The target is probable ubiquitin-conjugating enzyme E2 17 from Arabidopsis thaliana, and the design is an 87-residue minibinder.

Target sequence: MTSSSESTRKGLTKIATNRLQKEFMEWQTNPPSGFKHRVSDNLQRWIIEVHGVPGTLYANETYQLQVEFPEHYPMEAPQVIFQHPAPLHPHIYSNGHICLDVLYDSWSPAMRLSSICLSILSMLSSSSVKQKPKDNDHYLKNCKHGRSPKETRWRFHDDKV

Starting binder: MKTVKELLKEAEEQLRREYEGAEAEKAIKMVREFVQWLVDDITEEVAGPEYLRRLARDFVKKLGRDSERVVNLLYQIGLAVIREKNQ

Here is the predicted structure of the unmutated complex.
Amino acid sequence: MTSSSESTRKGLTKIATNRLQKEFMEWQTNPPSGFKHRVSDNLQRWIIEVHGVPGTLYANETYQLQVEFPEHYPMEAPQVIFQHPAPLHPHIYSNGHICLDVLYDSWSPAMRLSSICLSILSMLSSSSVKQKPKDNDHYLKNCKHGRSPKETRWRFHDDKV
Amino acid sequence: MKTVKELLKEAEEQLRREYEGAEAEKAIKMVREFVQWLVDDITEEVAGPEYLRRLARDFVKKLGRDSERVVNLLYQIGLAVIREKNQ
Repeated sequence: MTSSSESTRKGLTKIATNRLQKEFMEWQTNPPSGFKHRVSDNLQRWIIEVHGVPGTLYANETYQLQVEFPEHYPMEAPQVIFQHPAPLHPHIYSNGHICLDVLYDSWSPAMRLSSICLSILSMLSSSSVKQKPKDNDHYLKNCKHGRSPKETRWRFHDDKV
Repeated sequence: MKTVKELLKEAEEQLRREYEGAEAEKAIKMVREFVQWLVDDITEEVAGPEYLRRLARDFVKKLGRDSERVVNLLYQIGLAVIREKNQ
């Protein structure tokens, strides 16, 4: 028995399932502006279309987020990364990993996926430049062993609250 | 028996004794959000006492200080949330 098989096949808790069913219905009836859930039968993994805001550097651009919900959602934050190609942004690594505090230290179980999505769009919309992070190549080298964004980033800074 | 509101007020007062200034206000904000989540999602069907105590302890670790007093208050809040939903 492999740990990756248990991680991906270990279902959500009942709390997580109930919460995600509520969020799913919210997205079907009132999705946040600029986003679309590409619906599938996998409640634990969502693909979210992100539409750049008119008047920003990302106007008329569309990107895809992959969201993986952990077993104990929402006590634990979801993993949120951009699918390729990722937007060019000082806080988005070229592999799609996102440097945004609400995904890590500032996550709160009262937050919803829509809150995270709006924060990401706000981060995109506030940039005056399209460039990758200055440490992009160093960061990608540390990800070479297939580590997650949380594991890679927090192995070097794991005691941050 | 104390209400969720009364216990939350006690937790806020305890946090002001244990944290200072901006750190206390941040911890209070985090606790209010945690309690809102309990109200939104926690029921007797999904959370027993053992789960609620573990949940409270894990949350207090995120606040940054080991505080058995705050753990106990958050645990009691979890029980009160369930009790009030059964009324």

The site on the target combines helical residues K14, I15, N18, R19 and K22 with loop residues P74, M75, S108, P109, A110 and R112. All structures and binding outcomes here come from a model, not from measurement. Each mutant is made from and compared with the reference: the best design so far, initially the starting binder.

## Leucine at 34

What does F34→L do in the binder's second helix?

Prediction: Computed binding stays about the same. The phenylalanine rests against target M75, while leucine only grazes M75 and P109, so the ring appears dispensable.

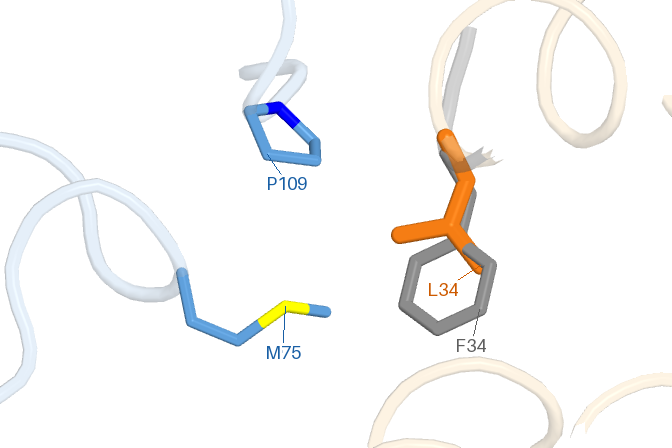
F34→L, with the old side chain in gray, the new one in orange, and target M75 and P109 in blue. The close-ups each come from a single predicted structure, whose polar contacts are dashed; the text follows the consensus of the predictions, so the two can differ.

## Tryptophan at 45

How does E45→W, in the loop after that helix, fare?

Prediction: The mutant is far less likely to bind, by the model. Glutamate has no steady contact with the target, and the mutant cannot be placed reliably, so contacts leave the drop unexplained.

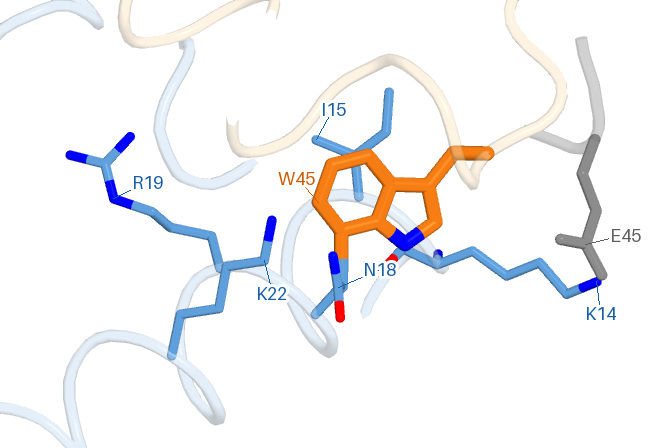
E45→W with target K14, I15, N18, R19 and K22.

## Phenylalanine at 37

What follows from W37→F, a smaller aromatic in the second helix?

Prediction: Predicted affinity increases, and this mutant becomes the reference. Phenylalanine keeps tryptophan's contacts with target P74, M75 and P109 and adds I15. The single ring probably fits this nonpolar patch better, even though binder D41 loses its salt bridge to target K22.

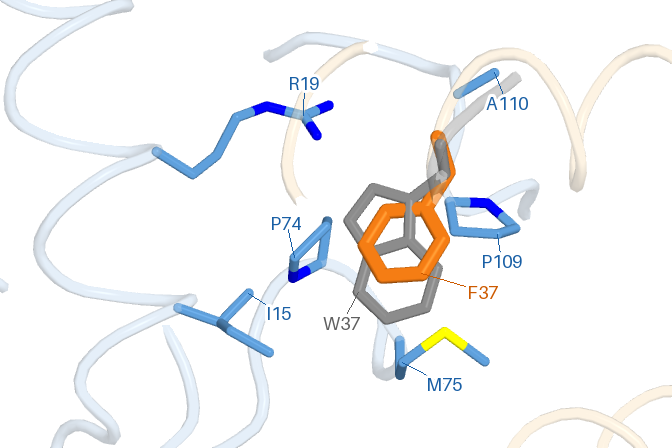
W37→F among target I15, P74, M75 and P109.

## Isoleucine at 36

Next door, what is the effect of Q36→I?

Prediction: Computed binding goes down. Both side chains lie against target A110. Elsewhere, binder F59 picks up target P109 and binder F34 leaves target M75. The position may prefer a neutral, polar side chain, though the contacts give no clear cause.

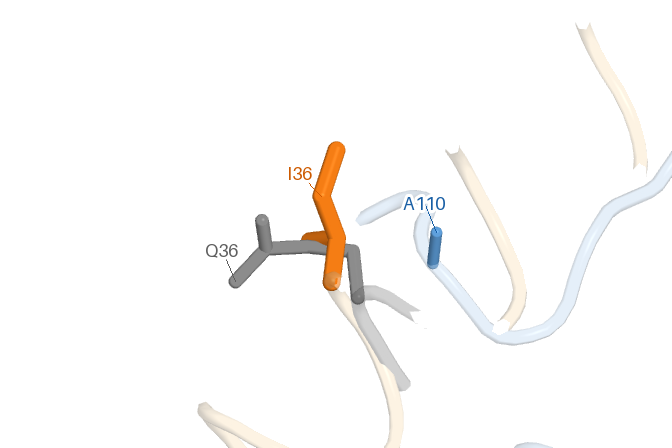
Q36→I beside target A110.

## Glutamine at 37

What happens when F37→Q trades the ring for an amide?

Prediction: Predicted affinity decreases sharply. Phenylalanine sits against target I15, P74, M75 and P109, whereas the mutant has no dependable bound arrangement. A polar amide is probably a poor match for those hydrophobic partners.

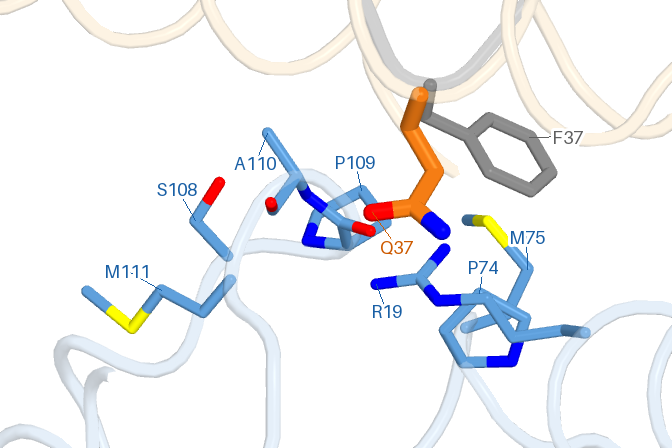
F37→Q, laid onto the reference's pose, with target P74, M75, P109 and their neighbours.

## Glutamate at 36

How does the binder respond to the charge added by Q36→E?

Prediction: It is less likely to bind, by the model. Glutamate only skims target A110, where glutamine rested, and the binder shifts. Its D58 meets target M75, F59 meets P109, and K62 hydrogen-bonds to the W107 backbone, while F34 leaves M75. New contacts need not mean a better design.

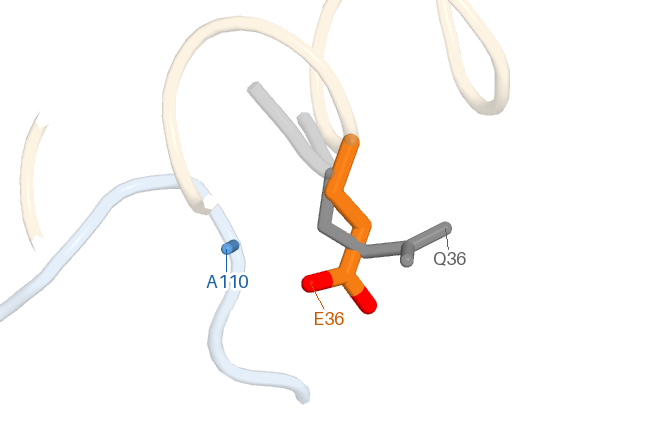
Q36→E beside target A110.

## Asparagine at 41

What does D41→N, removing a charge from the second helix, do?

Prediction: Computed binding goes down steeply. Aspartate lies against target R19 and forms a salt bridge with it; with asparagine, the model finds no convincing placement. The two are close in size, which points to the negative charge as the important feature.

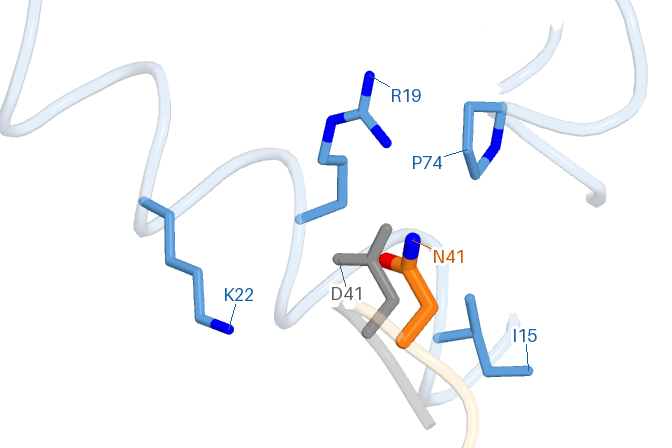
D41→N with target I15, R19, K22 and P74.

## Tyrosine at 34

What comes of adding a hydroxyl through F34→Y?

Prediction: Predicted affinity is essentially unchanged, and the reference keeps F34. Tyrosine gives up the contact with target M75 and finds no lasting substitute, again suggesting that this contact contributes little.

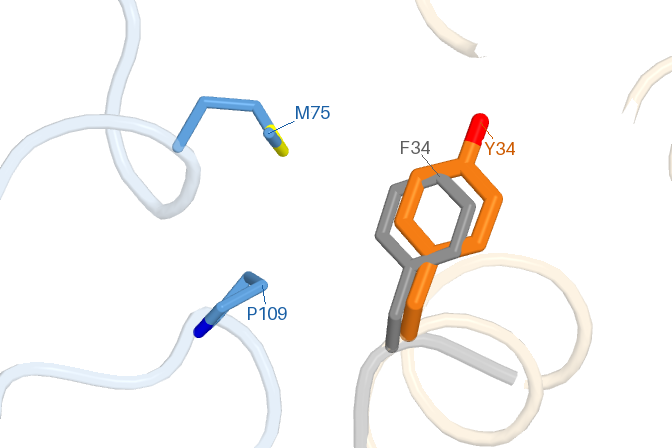
F34→Y with target M75 and P109.

## Glycine at 33

What if E33→G removes a side chain from the second helix?

Prediction: Computed binding goes up greatly, making this the new reference, with F37 retained. Glutamate hydrogen-bonds to target S108 and presses against S108 and A110; glycine just brushes S108, P109 and A110. Although glycine usually destabilizes helices, here it may relieve crowding against the target loop.

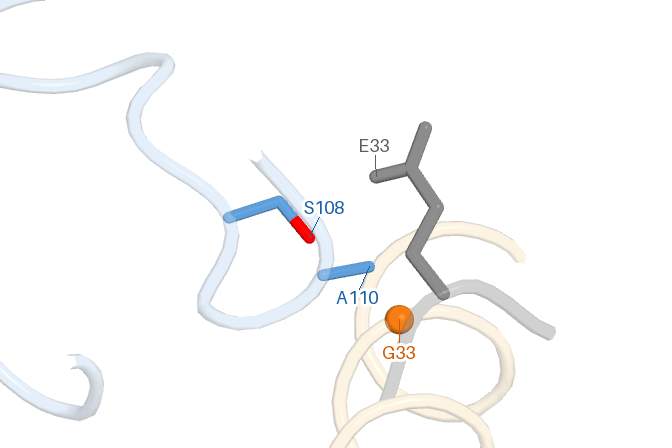
E33→G beside target S108 and A110.

## Methionine at 59

In the binder's third helix, how does F59→M fare?

Prediction: By the model, the mutant is about as likely to bind, so F59 stays. Methionine touches target M75 more lightly than the ring does, implying that close packing here is not essential.

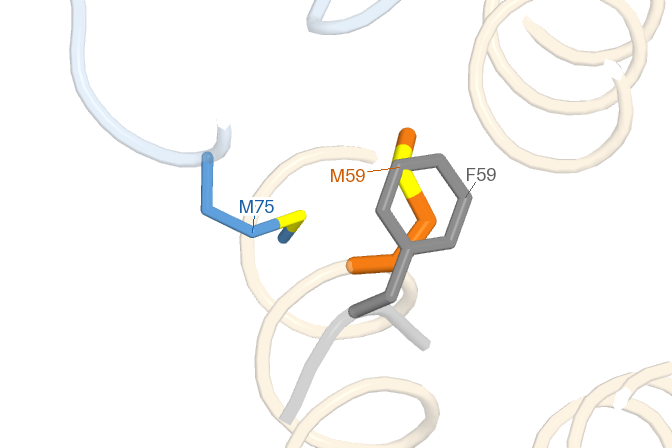
F59→M beside target M75.

## Lysine at 55

One helical turn earlier, what does L55→K do?

Prediction: Predicted affinity decreases. Leucine rests on target M75, but lysine makes only a glancing contact with target H72, and binder K62 loses its hydrogen bond to the M75 backbone. A charged residue probably covers the methionine less well.

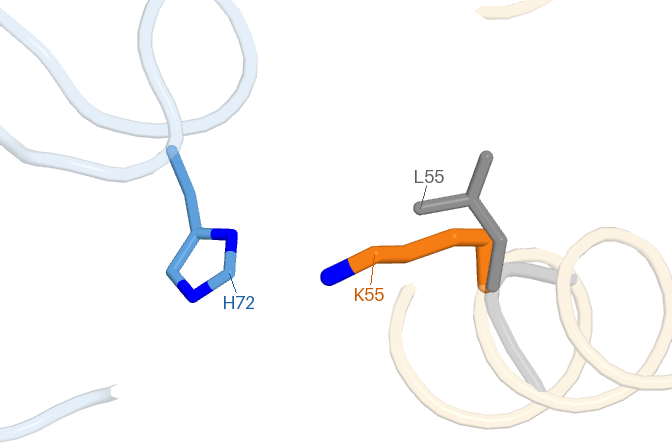
L55→K near target H72, with the old binder laid onto the new pose.

## Serine at 42

What is the result of I42→S in the binder's loop?

Prediction: The model makes this mutant much less likely to bind. Isoleucine nestles against target I15, while serine holds no consistent contact. The small, polar replacement probably leaves that hydrophobic residue partly uncovered.

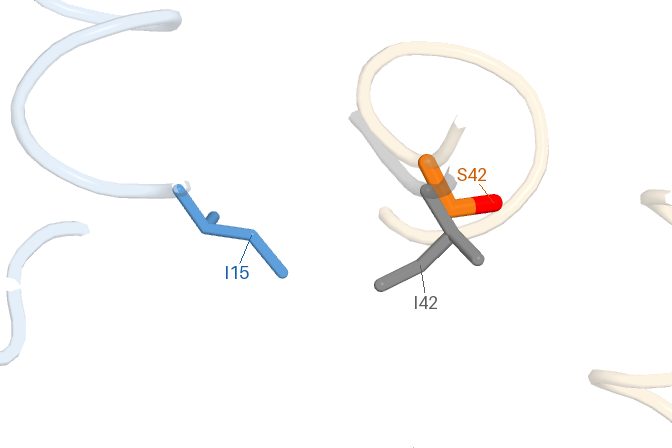
I42→S beside target I15.

## Glutamate at 46

Further along the loop, how does V46→E turn out?

Prediction: There is a large decrease in predicted affinity. Valine touches target K14 and I15; glutamate keeps only K14, with no salt bridge despite the opposite charges. Losing nonpolar contact with I15 is a plausible cause.

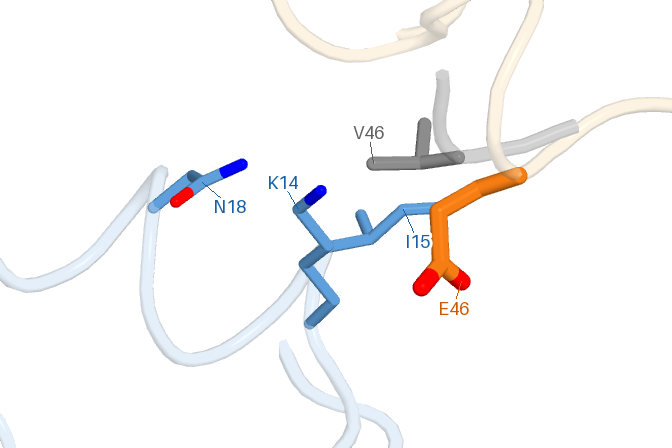
V46→E with target K14, I15 and N18.

## Phenylalanine at 46

And what about the larger, nonpolar replacement V46→F?

Prediction: Computed binding goes down. The ring retains valine's contacts with target K14 and I15 and also reaches N18. Together with the glutamate mutant, this suggests that the position suits something both hydrophobic and compact.

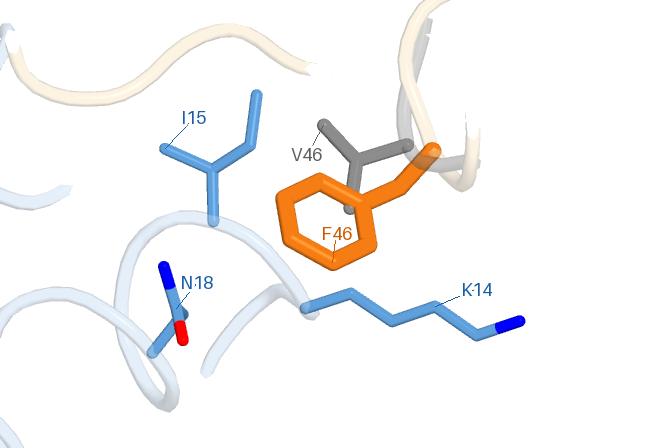
V46→F with target K14, I15 and N18.

## Phenylalanine at 33

What happens when G33→F adds a ring to the second helix?

Prediction: Predicted affinity decreases by a wide margin. Phenylalanine leans on target S108, where glycine only brushed S108 through A110. Both glutamate and phenylalanine trail glycine here, so bulk seems the likely problem.

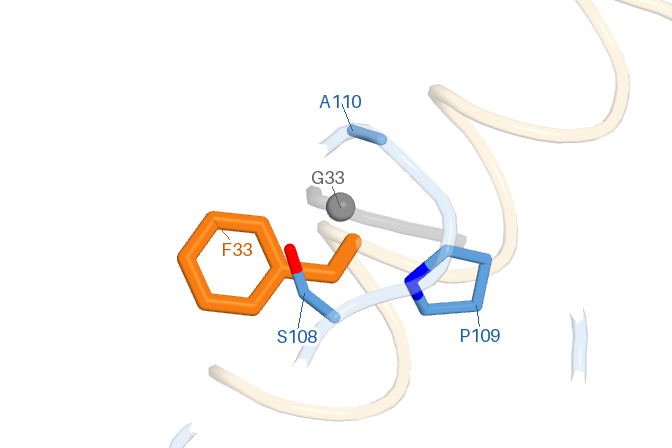
G33→F with target S108, P109 and A110.

## Tryptophan at 37

With G33 in place, how does F37→W compare?

Prediction: The mutant is less likely to bind, by the model. Both rings now contact target I15, P74, M75 and P109, and binder D41 regains its salt bridge to target K22. Contacts alone do not explain the loss, but phenylalanine is preferred with either E33 or G33, perhaps for its shape.

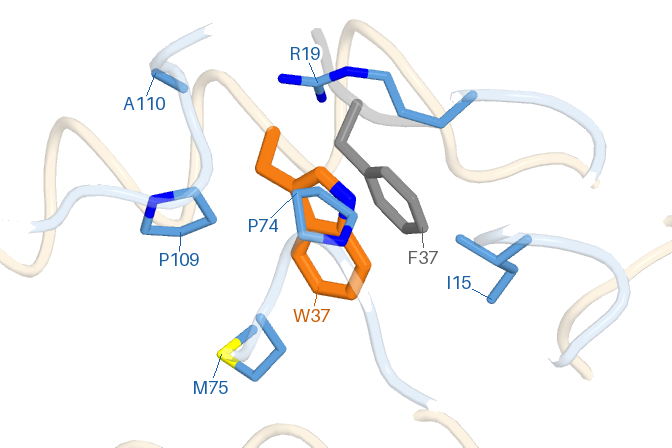
F37→W among target I15, P74, M75 and P109.

## Tryptophan at 62

What does K62→W do in the third helix?

Prediction: Computed binding goes down heavily. Lysine's hydrogen bond to the backbone of target M75 gives way to tryptophan lying against target W154, and the binder moves. The lost bond, the added bulk or both could be responsible.

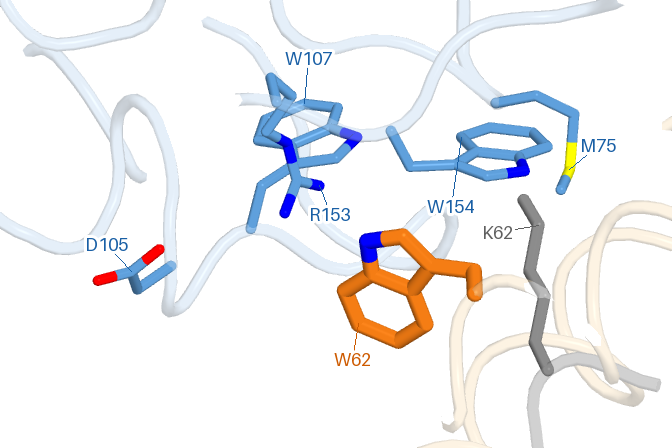
K62→W with target M75, D105, W107, R153 and W154.

## What the predictions favor

The best design in the series carries E33→G and W37→F. Its computed binding is far above the starting binder's, and its interface is modelled with confidence.

Final binder: MKTVKELLKEAEEQLRREYEGAEAEKAIKMVRGFVQFLVDDITEEVAGPEYLRRLARDFVKKLGRDSERVVNLLYQIGLAVIREKNQ

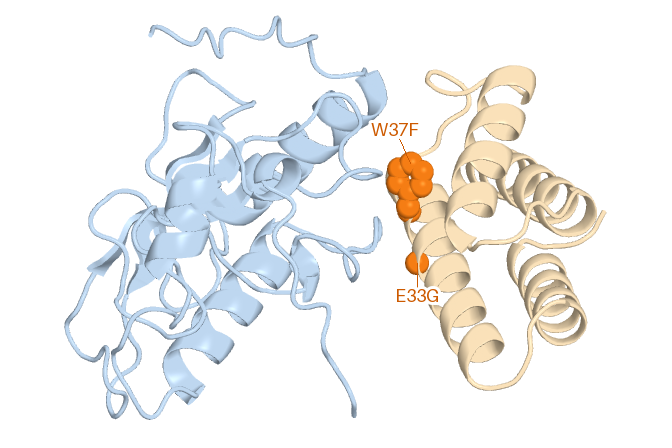
The final complex, with the target in pale blue, the binder in pale orange, and the replacements E33→G and W37→F as orange spheres.

The predictions favor a binder that covers target I15, P74, M75 and P109 with nonpolar side chains of suitable size. On the binder, that means phenylalanine at 37, isoleucine at 42 and compact valine at 46 against I15, with F37 also spanning the target loops and leucine at 55 against M75. Binder positions 34 and 59 tolerate the largely hydrophobic alternatives tried.

Around that core, the model prefers a negative charge at binder position 41 for target R19, lysine at 62 for the M75 backbone, glutamine at 36 beside A110, and glycine at 33 to leave room near S108. It disfavors bulk at 33, polar replacements at 37, 42, 46 and 55, oversized rings at 37 and 46, and tryptophan at 45 or 62.